Interviewer: The target is a bacterial polysaccharide deacetylase family protein, possibly a single domain: MYHHILKKSENKNKGNVSTIISDSQFNEQMDWLKENGYETITLQRLEQYVRGKANIPAKAVVITFDDGVKTSFIYAYPKLKKLGFKAVNFVITSRIPKEPQKFNPDGLQFLSRSEMAAMSDVFTFESHTHRLHHLSGRKSDVLMW

The starting design is an 80-residue minibinder: MKQKPRKAKGGSFGLAEVSLDEALEFLEKSDRPTLLVISFGDNPYVRRLPEALFDKAERGEFKDRNVIAVNEDGSSLLLQ

Co-folded model of the target and the binder:
Amino acid sequence: MYHHILKKSENKNKGNVSTIISDSQFNEQMDWLKENGYETITLQRLEQYVRGKANIPAKAVVITFDDGVKTSFIYAYPKLKKLGFKAVNFVITSRIPKEPQKFNPDGLQFLSRSEMAAMSDVFTFESHTHRLHHLSGRKSDVLMW
Amino acid sequence: MKQKPRKAKGGSFGLAEVSLDEALEFLEKSDRPTLLVISFGDNPYVRRLPEALFDKAERGEFKDRNVIAVNEDGSSLLLQ
Repeated sequence: MYHHILKKSENKNKGNVSTIISDSQFNEQMDWLKENGYETITLQRLEQYVRGKANIPAKAVVITFDDGVKTSFIYAYPKLKKLGFKAVNFVITSRIPKEPQKFNPDGLQFLSRSEMAAMSDVFTFESHTHRLHHLSGRKSDVLMW
Repeated sequence: MKQKPRKAKGGSFGLAEVSLDEALEFLEKSDRPTLLVISFGDNPYVRRLPEALFDKAERGEFKDRNVIAVNEDGSSLLLQ
């Protein structure tokens, strides 16, 4: 479970980072998917497929990111763009800074709205709170699908 | 330690938890159509998405398709 993608030289076991993957490991995983014919689909397409209202490719993948962390801009976006992959990022809207922050690999940083806009060719941004509201015990946590 | 994903029994998935790399090793050897859901986060939506997929699989809604949901920390579900 990842909030961060860092270079190995940047991972100094500092701070309270719940999950870190190296950028090289992420890149290898994405390359494998592309080389093996996987196509990304949207979360909306997955929802429609689960409801029996759409088909999906024979090799379909949904890539999700959490919390709108800045490392998704630094490391994930360039790779996903290069491969033509799409992803969804569930952002915590109360954590969105007003301005872009200078990247600091030693700390947890969040994407600004201008950074999210710059990534809209790859990322769809969903409200973490909005999706949690749909999941958080009204009926079943995943019944909205 | 690195084993292929396994189908859960009794309506709950989790008899074997696998990393994304382990899921990809399994898929390399499978000819079946696949739906793969990858999370790079730790939110309740991602943990509960596989349960909805599992419920649909029990009703026979994913005929002849691997359905795999993976968190990168090694928690995952396999639905076949």

Where do they meet?

Designer: All structures and binding outcomes here are computed predictions, not measurements. The binder's first strand, Thr34 to Phe40, pairs with the target's backbone from Ala58 to Thr64. On one side, its first helix meets target Gln25, Gln29 and Trp32. On the other, its second helix and the following loop reach target Phe90, Leu132, Tyr49 and Val50.

Interviewer: What happens when the binder takes Asp42 to Leu and Leu53 to Phe?

Designer: Asp42, in a loop, makes a backbone hydrogen bond to target Asp66, and Leu53, in the second helix, grazes target Val50. The modelled interface improves, making this design the parent, the base for further mutations. Leu42 rests against Asp66 and Phe53 against Val50, while the binder shifts and its Arg48 gains a salt bridge to Asp66. Either mutation could be responsible.

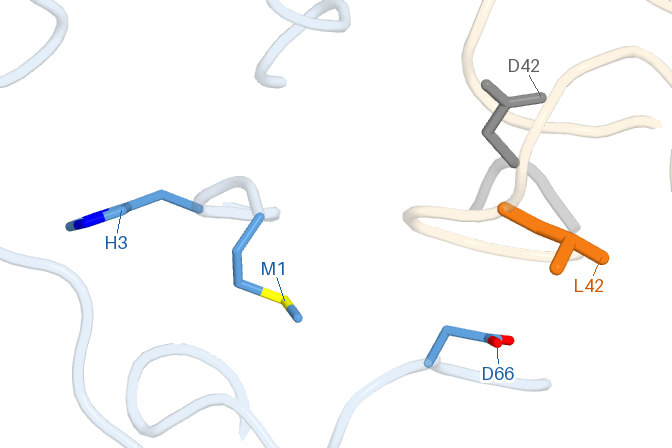
Asp42 to Leu near target His3 and Asp66, with the old side chain gray, the new one orange and target residues blue. Dashes in these pictures mark polar contacts in a single prediction; the text follows the consensus of the predictions, so the two can differ.

Interviewer: What about Arg6 to Gln, Leu35 to Phe and Phe53 to Asn?

Designer: Loop residue Arg6 brushes target Met144, strand residue Leu35 lies against target Leu46 and Ile56, and Phe53 covers target Val50. Predicted binding diminishes sharply, so the parent stays. Phe35 adds target Ala60 and Val62, but binder Val37 loses Val62. The ring may crowd the strand, and polar Asn53 may be a poor partner for Val50.

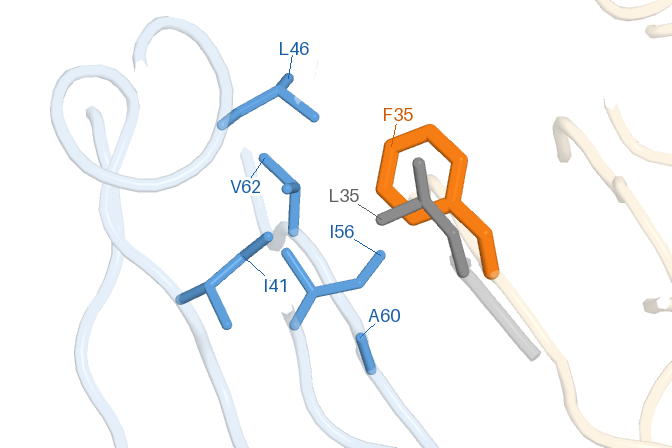
Leu35 to Phe among target Leu46, Ile56, Ala60 and Val62.

Interviewer: And Leu15 to Phe with Arg48 to Gln?

Designer: Loop residue Leu15 skims target Leu143. Arg48, besides its salt bridge, contacts target Phe90, His128 and Leu132. The modelled interface deteriorates. Phe15 finds no lasting partner, and Gln48 only grazes target Arg131 and Leu132. The shorter, neutral side chain probably gives up contacts without enough in return.

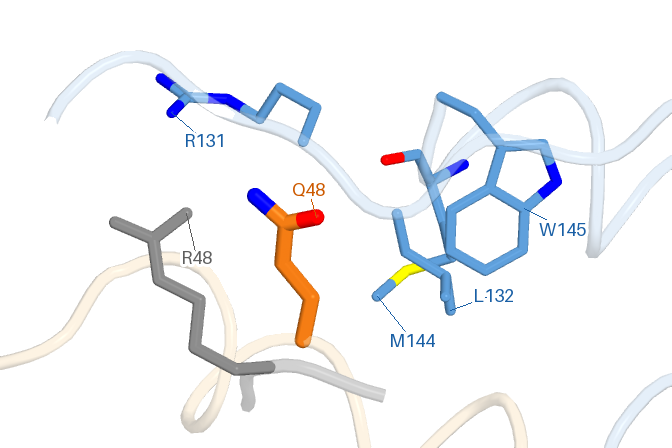
Arg48 to Gln near target Arg131 and Leu132, with the parent overlaid on the new pose.

Interviewer: How do Leu49 to Met, Arg65 to Phe and Leu77 to Met fare?

Designer: Both helical leucines touch the target only lightly. Arg65, in a loop, hydrogen-bonds to target Tyr49 and the Pro57 backbone. This design is predicted to diminish binding greatly. Phe65 keeps a contact with target Ile56, but its ring cannot supply those bonds, a likely cost. The methionines remain marginal.

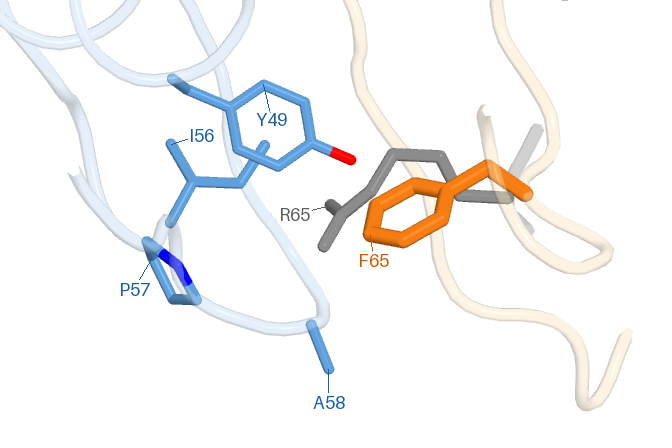
Arg65 to Phe beside target Tyr49, Ile56 and Pro57.

Interviewer: What comes of Val37 to Ile, Arg47 to Gln and Leu49 to Tyr?

Designer: Val37 sits on target Val62, Arg47 meets target His133 and Leu135, and Leu49 brushes target Leu46 and Arg131. Together the mutations diminish predicted binding. Ile37 keeps Val62, but Gln47 loses both partners and Tyr49 settles on nothing, which suggests the trouble lies in the second helix.

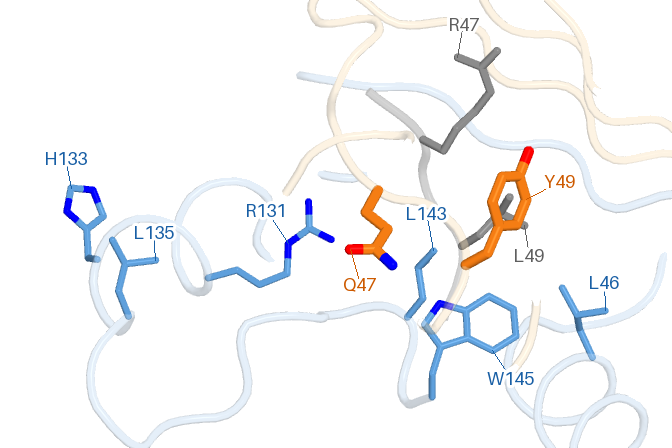
Arg47 to Gln and Leu49 to Tyr near target Leu46, Arg131, His133 and Leu135.

Interviewer: And Ser12 to Leu with Val67 to Leu?

Designer: Ser12, in a loop, just reaches target Val142, while Val67, in the second strand, has no stable target contact. The interface deteriorates in the model. Neither leucine engages the target, yet the binder moves and its Arg48 salt bridge disappears. The mutated residues' contacts don't explain this.

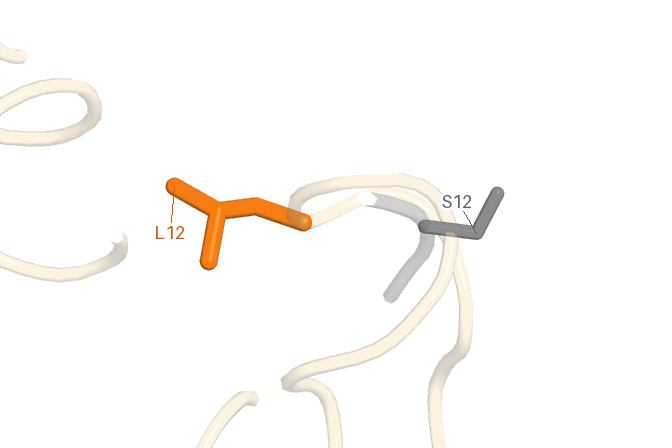
Ser12 to Leu, with the parent overlaid on the new pose.

Interviewer: What about Ala16 to Arg, Glu51 to Phe and Arg65 to Tyr?

Designer: Ala16 grazes target Leu143, Glu51 in the second helix hydrogen-bonds to target His133, and Arg65 bonds to target Tyr49 and Pro57. The modelled interface deteriorates badly. Arg16 and Phe51 lack partners, and Tyr65 bonds to the target backbone but misses Tyr49. The first helix also loses contacts with target Gln25 and Gln29. Lost hydrogen bonds plausibly contribute.

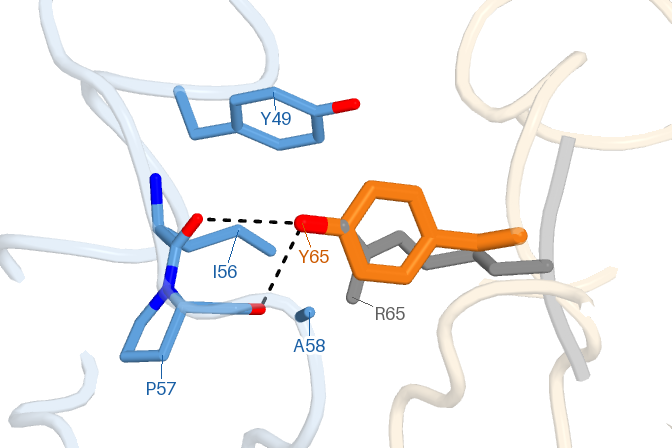
Arg65 to Tyr beside target Tyr49, Ile56, Pro57 and Ala58.

Interviewer: Suppose the mutations are Pro50 to Val, Phe53 to Leu and Phe62 to Tyr?

Designer: Pro50 touches target Glu47, while Phe53 and loop residue Phe62 share target Val50. The set is predicted to boost binding and gives the new parent. Val50 of the binder makes no lasting contact, Leu53 keeps target Val50, and Tyr62 lies against target Tyr49. Binder Leu49 now nestles into that target helix, and Arg48 gives up its salt bridge. Removing a helical proline may let the binder reseat, though no mutation is isolated.

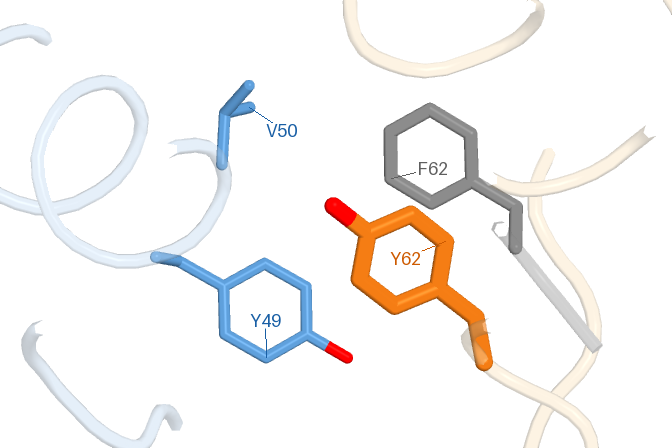
Phe62 to Tyr beside target Tyr49 and Val50.

Interviewer: From that parent, what do Glu28 to Ser, Leu78 to Ala and Leu79 to Phe do?

Designer: Glu28, in the first helix, skims target Trp32, and the leucines, in the third helix, are off the interface. Predicted binding is about the same, so the parent stays. Ser28 rests on Trp32, while the other two positions remain unengaged, probably why little changes.

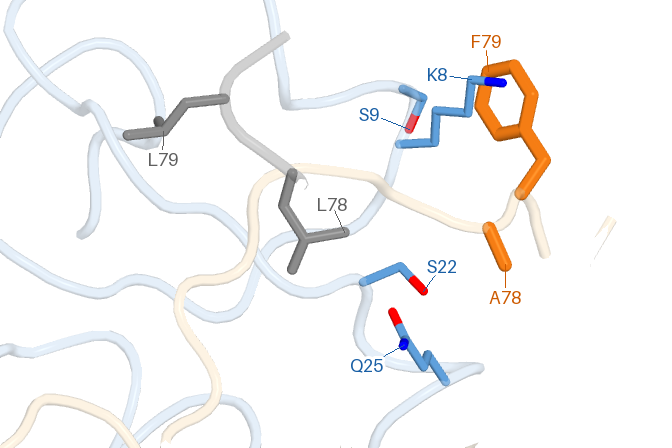
Leu78 to Ala and Leu79 to Phe with target Lys8, Ser9, Ser22 and Gln25, the parent overlaid.

Interviewer: And Leu78 to Ile with Leu79 to Phe?

Designer: Neither leucine holds the target, and the modelled interface is essentially unchanged. The replacements find no partners either, so their shape seems unimportant.

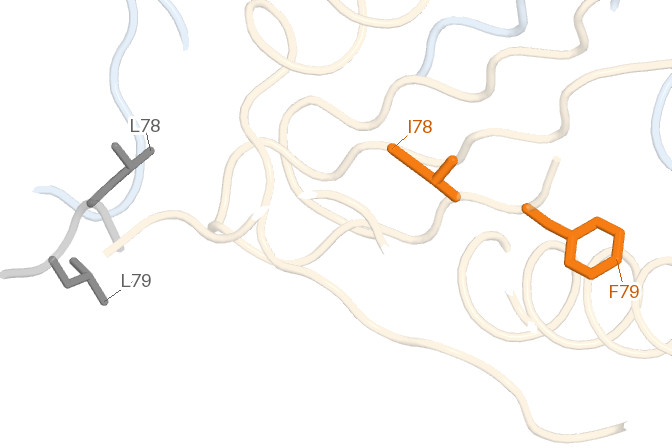
Leu78 to Ile and Leu79 to Phe, with the parent overlaid on the new pose.

Interviewer: How about Arg32 to Lys, Ser39 to Arg and Leu42 to Asp?

Designer: Loop residue Arg32 is free of the target, Ser39 brushes target Thr64, and Leu42 now only grazes target Asp66. Expected binding holds level, and the mutations are not kept. Lys32 and Arg39 add nothing, while Asp42 regains its backbone bond to Asp66. Leucine appears dispensable at 42 in this setting.

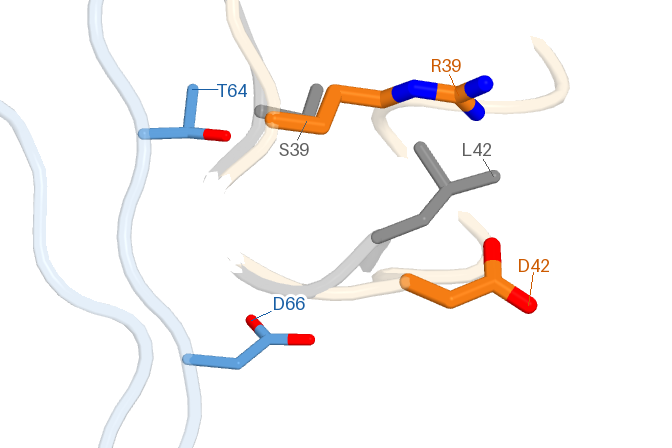
Leu42 to Asp and Ser39 to Arg near target Thr64 and Asp66.

Interviewer: What follows from Leu27 to Lys, Leu49 to Thr and Leu53 to Pro?

Designer: Leu27 leans on target Trp32, Leu49 on target Leu43, Leu46, Glu47 and Val50, and Leu53 on that same Val50. The modelled interface deteriorates severely. Lys27 loses Trp32 and Thr49 retains only Leu43. Pro53 touches Leu46 and Val50 but may distort its helix, compounding the loss of nonpolar contact.

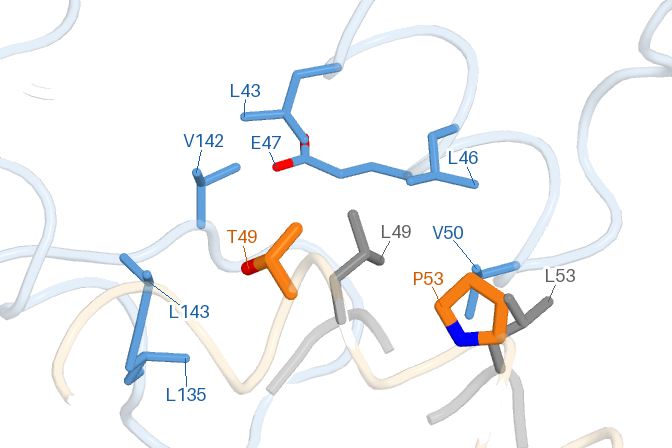
Leu49 to Thr and Leu53 to Pro near target Leu43, Leu46, Glu47 and Val50.

Interviewer: And Leu36 to Phe, Ile38 to Leu and Phe40 to Leu?

Designer: All three pair with the target's backbone. The first two also touch target Val61, while Phe40 fits among target Ile21, Phe26, Ile63 and Phe65. Binding is predicted to diminish. Phe36 and Leu38 keep their pairing and add contacts, but Leu40 loses its hold. Leucine may be too small to replace that ring.

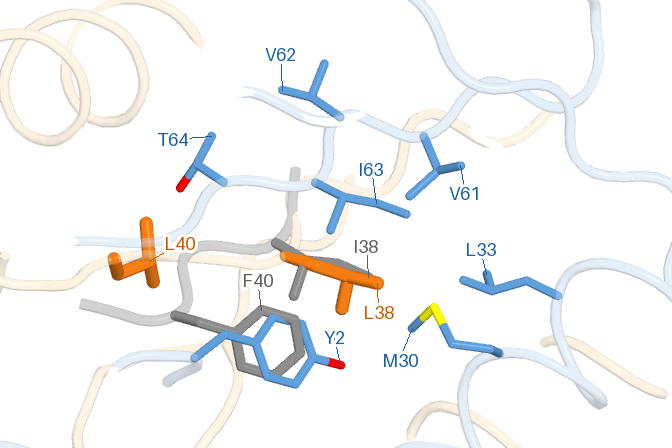
Ile38 to Leu and Phe40 to Leu near target Tyr2, Val61, Ile63 and Thr64.

Interviewer: What about Phe40 to Arg, Tyr45 to His and Glu72 to Pro?

Designer: Phe40 occupies that nonpolar cluster. Tyr45 contacts target Leu43, Glu47, Phe90, Arg131 and Leu135, and loop residue Glu72 touches target Ile21. Here the modelled interface deteriorates. Arg40 leaves the cluster for a salt bridge with target Asp66, His45 keeps only Leu43 and Glu47, and Pro72 meets target Met1 and Tyr2. The salt bridge apparently cannot repay the lost aromatic packing.

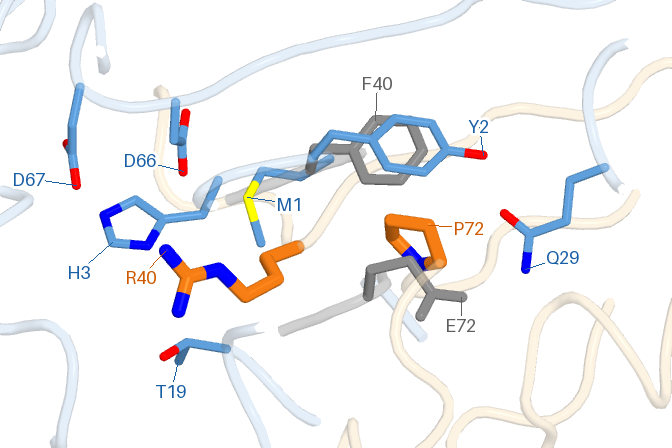
Phe40 to Arg and Glu72 to Pro near target Met1, Tyr2 and Asp66, the parent overlaid.

Interviewer: What do Phe54 to Ala and Leu79 to Phe do?

Designer: Neither helical residue has a regular target partner. Predicted binding hardly moves. Both replacements stay out of contact too, which likely explains the tolerance.

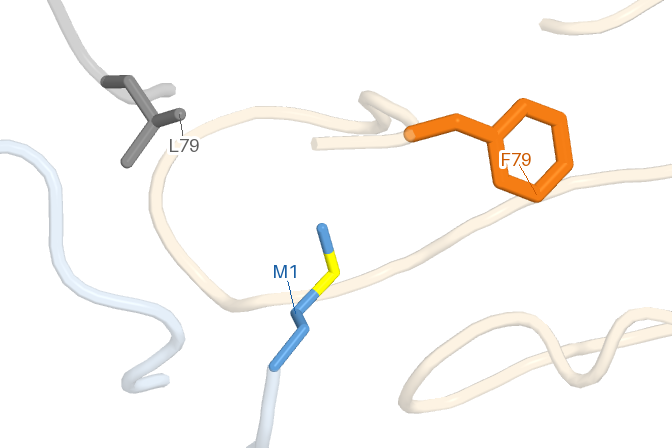
Leu79 to Phe with target Met1, the parent overlaid.

Interviewer: And Leu35 to Tyr with Leu78 to Val?

Designer: Leu35 sits among target Leu46, Tyr49, Ile56 and Ala60, while Leu78 is unengaged. Predicted binding diminishes steeply. Tyr35 hydrogen-bonds to Tyr49 but loses Leu46 and Ala60, and binder Arg65 loses its own bond to Tyr49. Since position 78 tolerates other mutations, the ring at 35 is the likelier cause, echoing the Phe35 design.

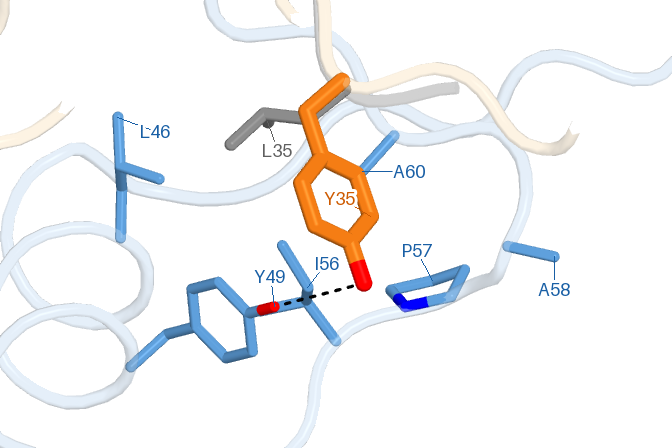
Leu35 to Tyr among target Leu46, Tyr49, Ile56 and Ala60.

Interviewer: How about just Leu78 to Ala and Leu79 to Phe?

Designer: Both leucines lie outside the interface, and modelled binding stays much as it is. The binder shifts and its Val37 loses target Val62, but neither new residue engages, again suggesting permissive positions.

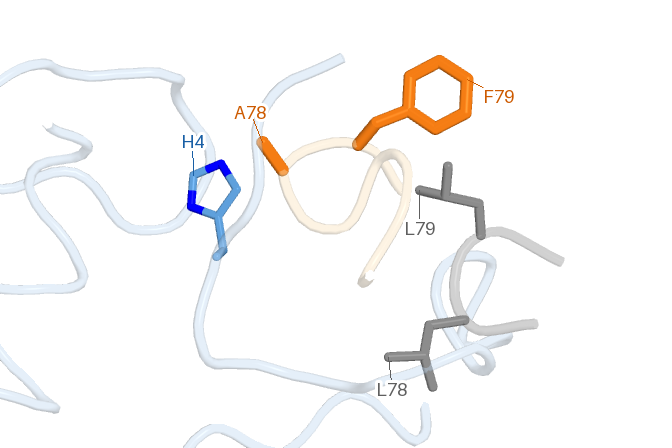
Leu78 to Ala and Leu79 to Phe with target His4, the parent overlaid.

Interviewer: Which design is best overall?

Designer: The one carrying Asp42 to Leu, Pro50 to Val and Phe62 to Tyr, with position 53 back at leucine. Its interface is confidently predicted and improves greatly on the start: MKQKPRKAKGGSFGLAEVSLDEALEFLEKSDRPTLLVISFGLNPYVRRLVEALFDKAERGEYKDRNVIAVNEDGSSLLLQ

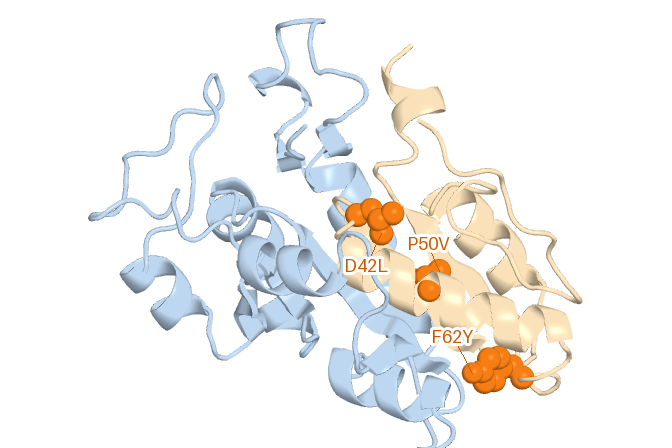
The final complex, with the target pale blue, the binder pale orange and side chains that differ from the start as orange spheres.

Interviewer: What does this target want from a binder?

Designer: The predictions favor a strand paired along target Ala58 to Asp66, with nonpolar side chains on both faces. Because mutations come in groups, individual preferences are inferences. Binder position 35 favors leucine against target Leu46 and Ile56, and position 40 favors phenylalanine against target Phe26, Ile63 and Phe65.

Around that strand, the favored binder puts Leu27 on target Trp32, Tyr45 by target Phe90 and Arg131, and Leu49 and Leu53 on the target helix bearing Val50. Target Tyr49 receives packing from binder Tyr62 and a hydrogen bond from Arg65. Binder positions 54, 78 and 79 appear tolerant. The predictions argue against aromatic rings at 35 or 65, smaller or charged residues at 40, polar replacements for the contacting helical leucines, and proline at 53.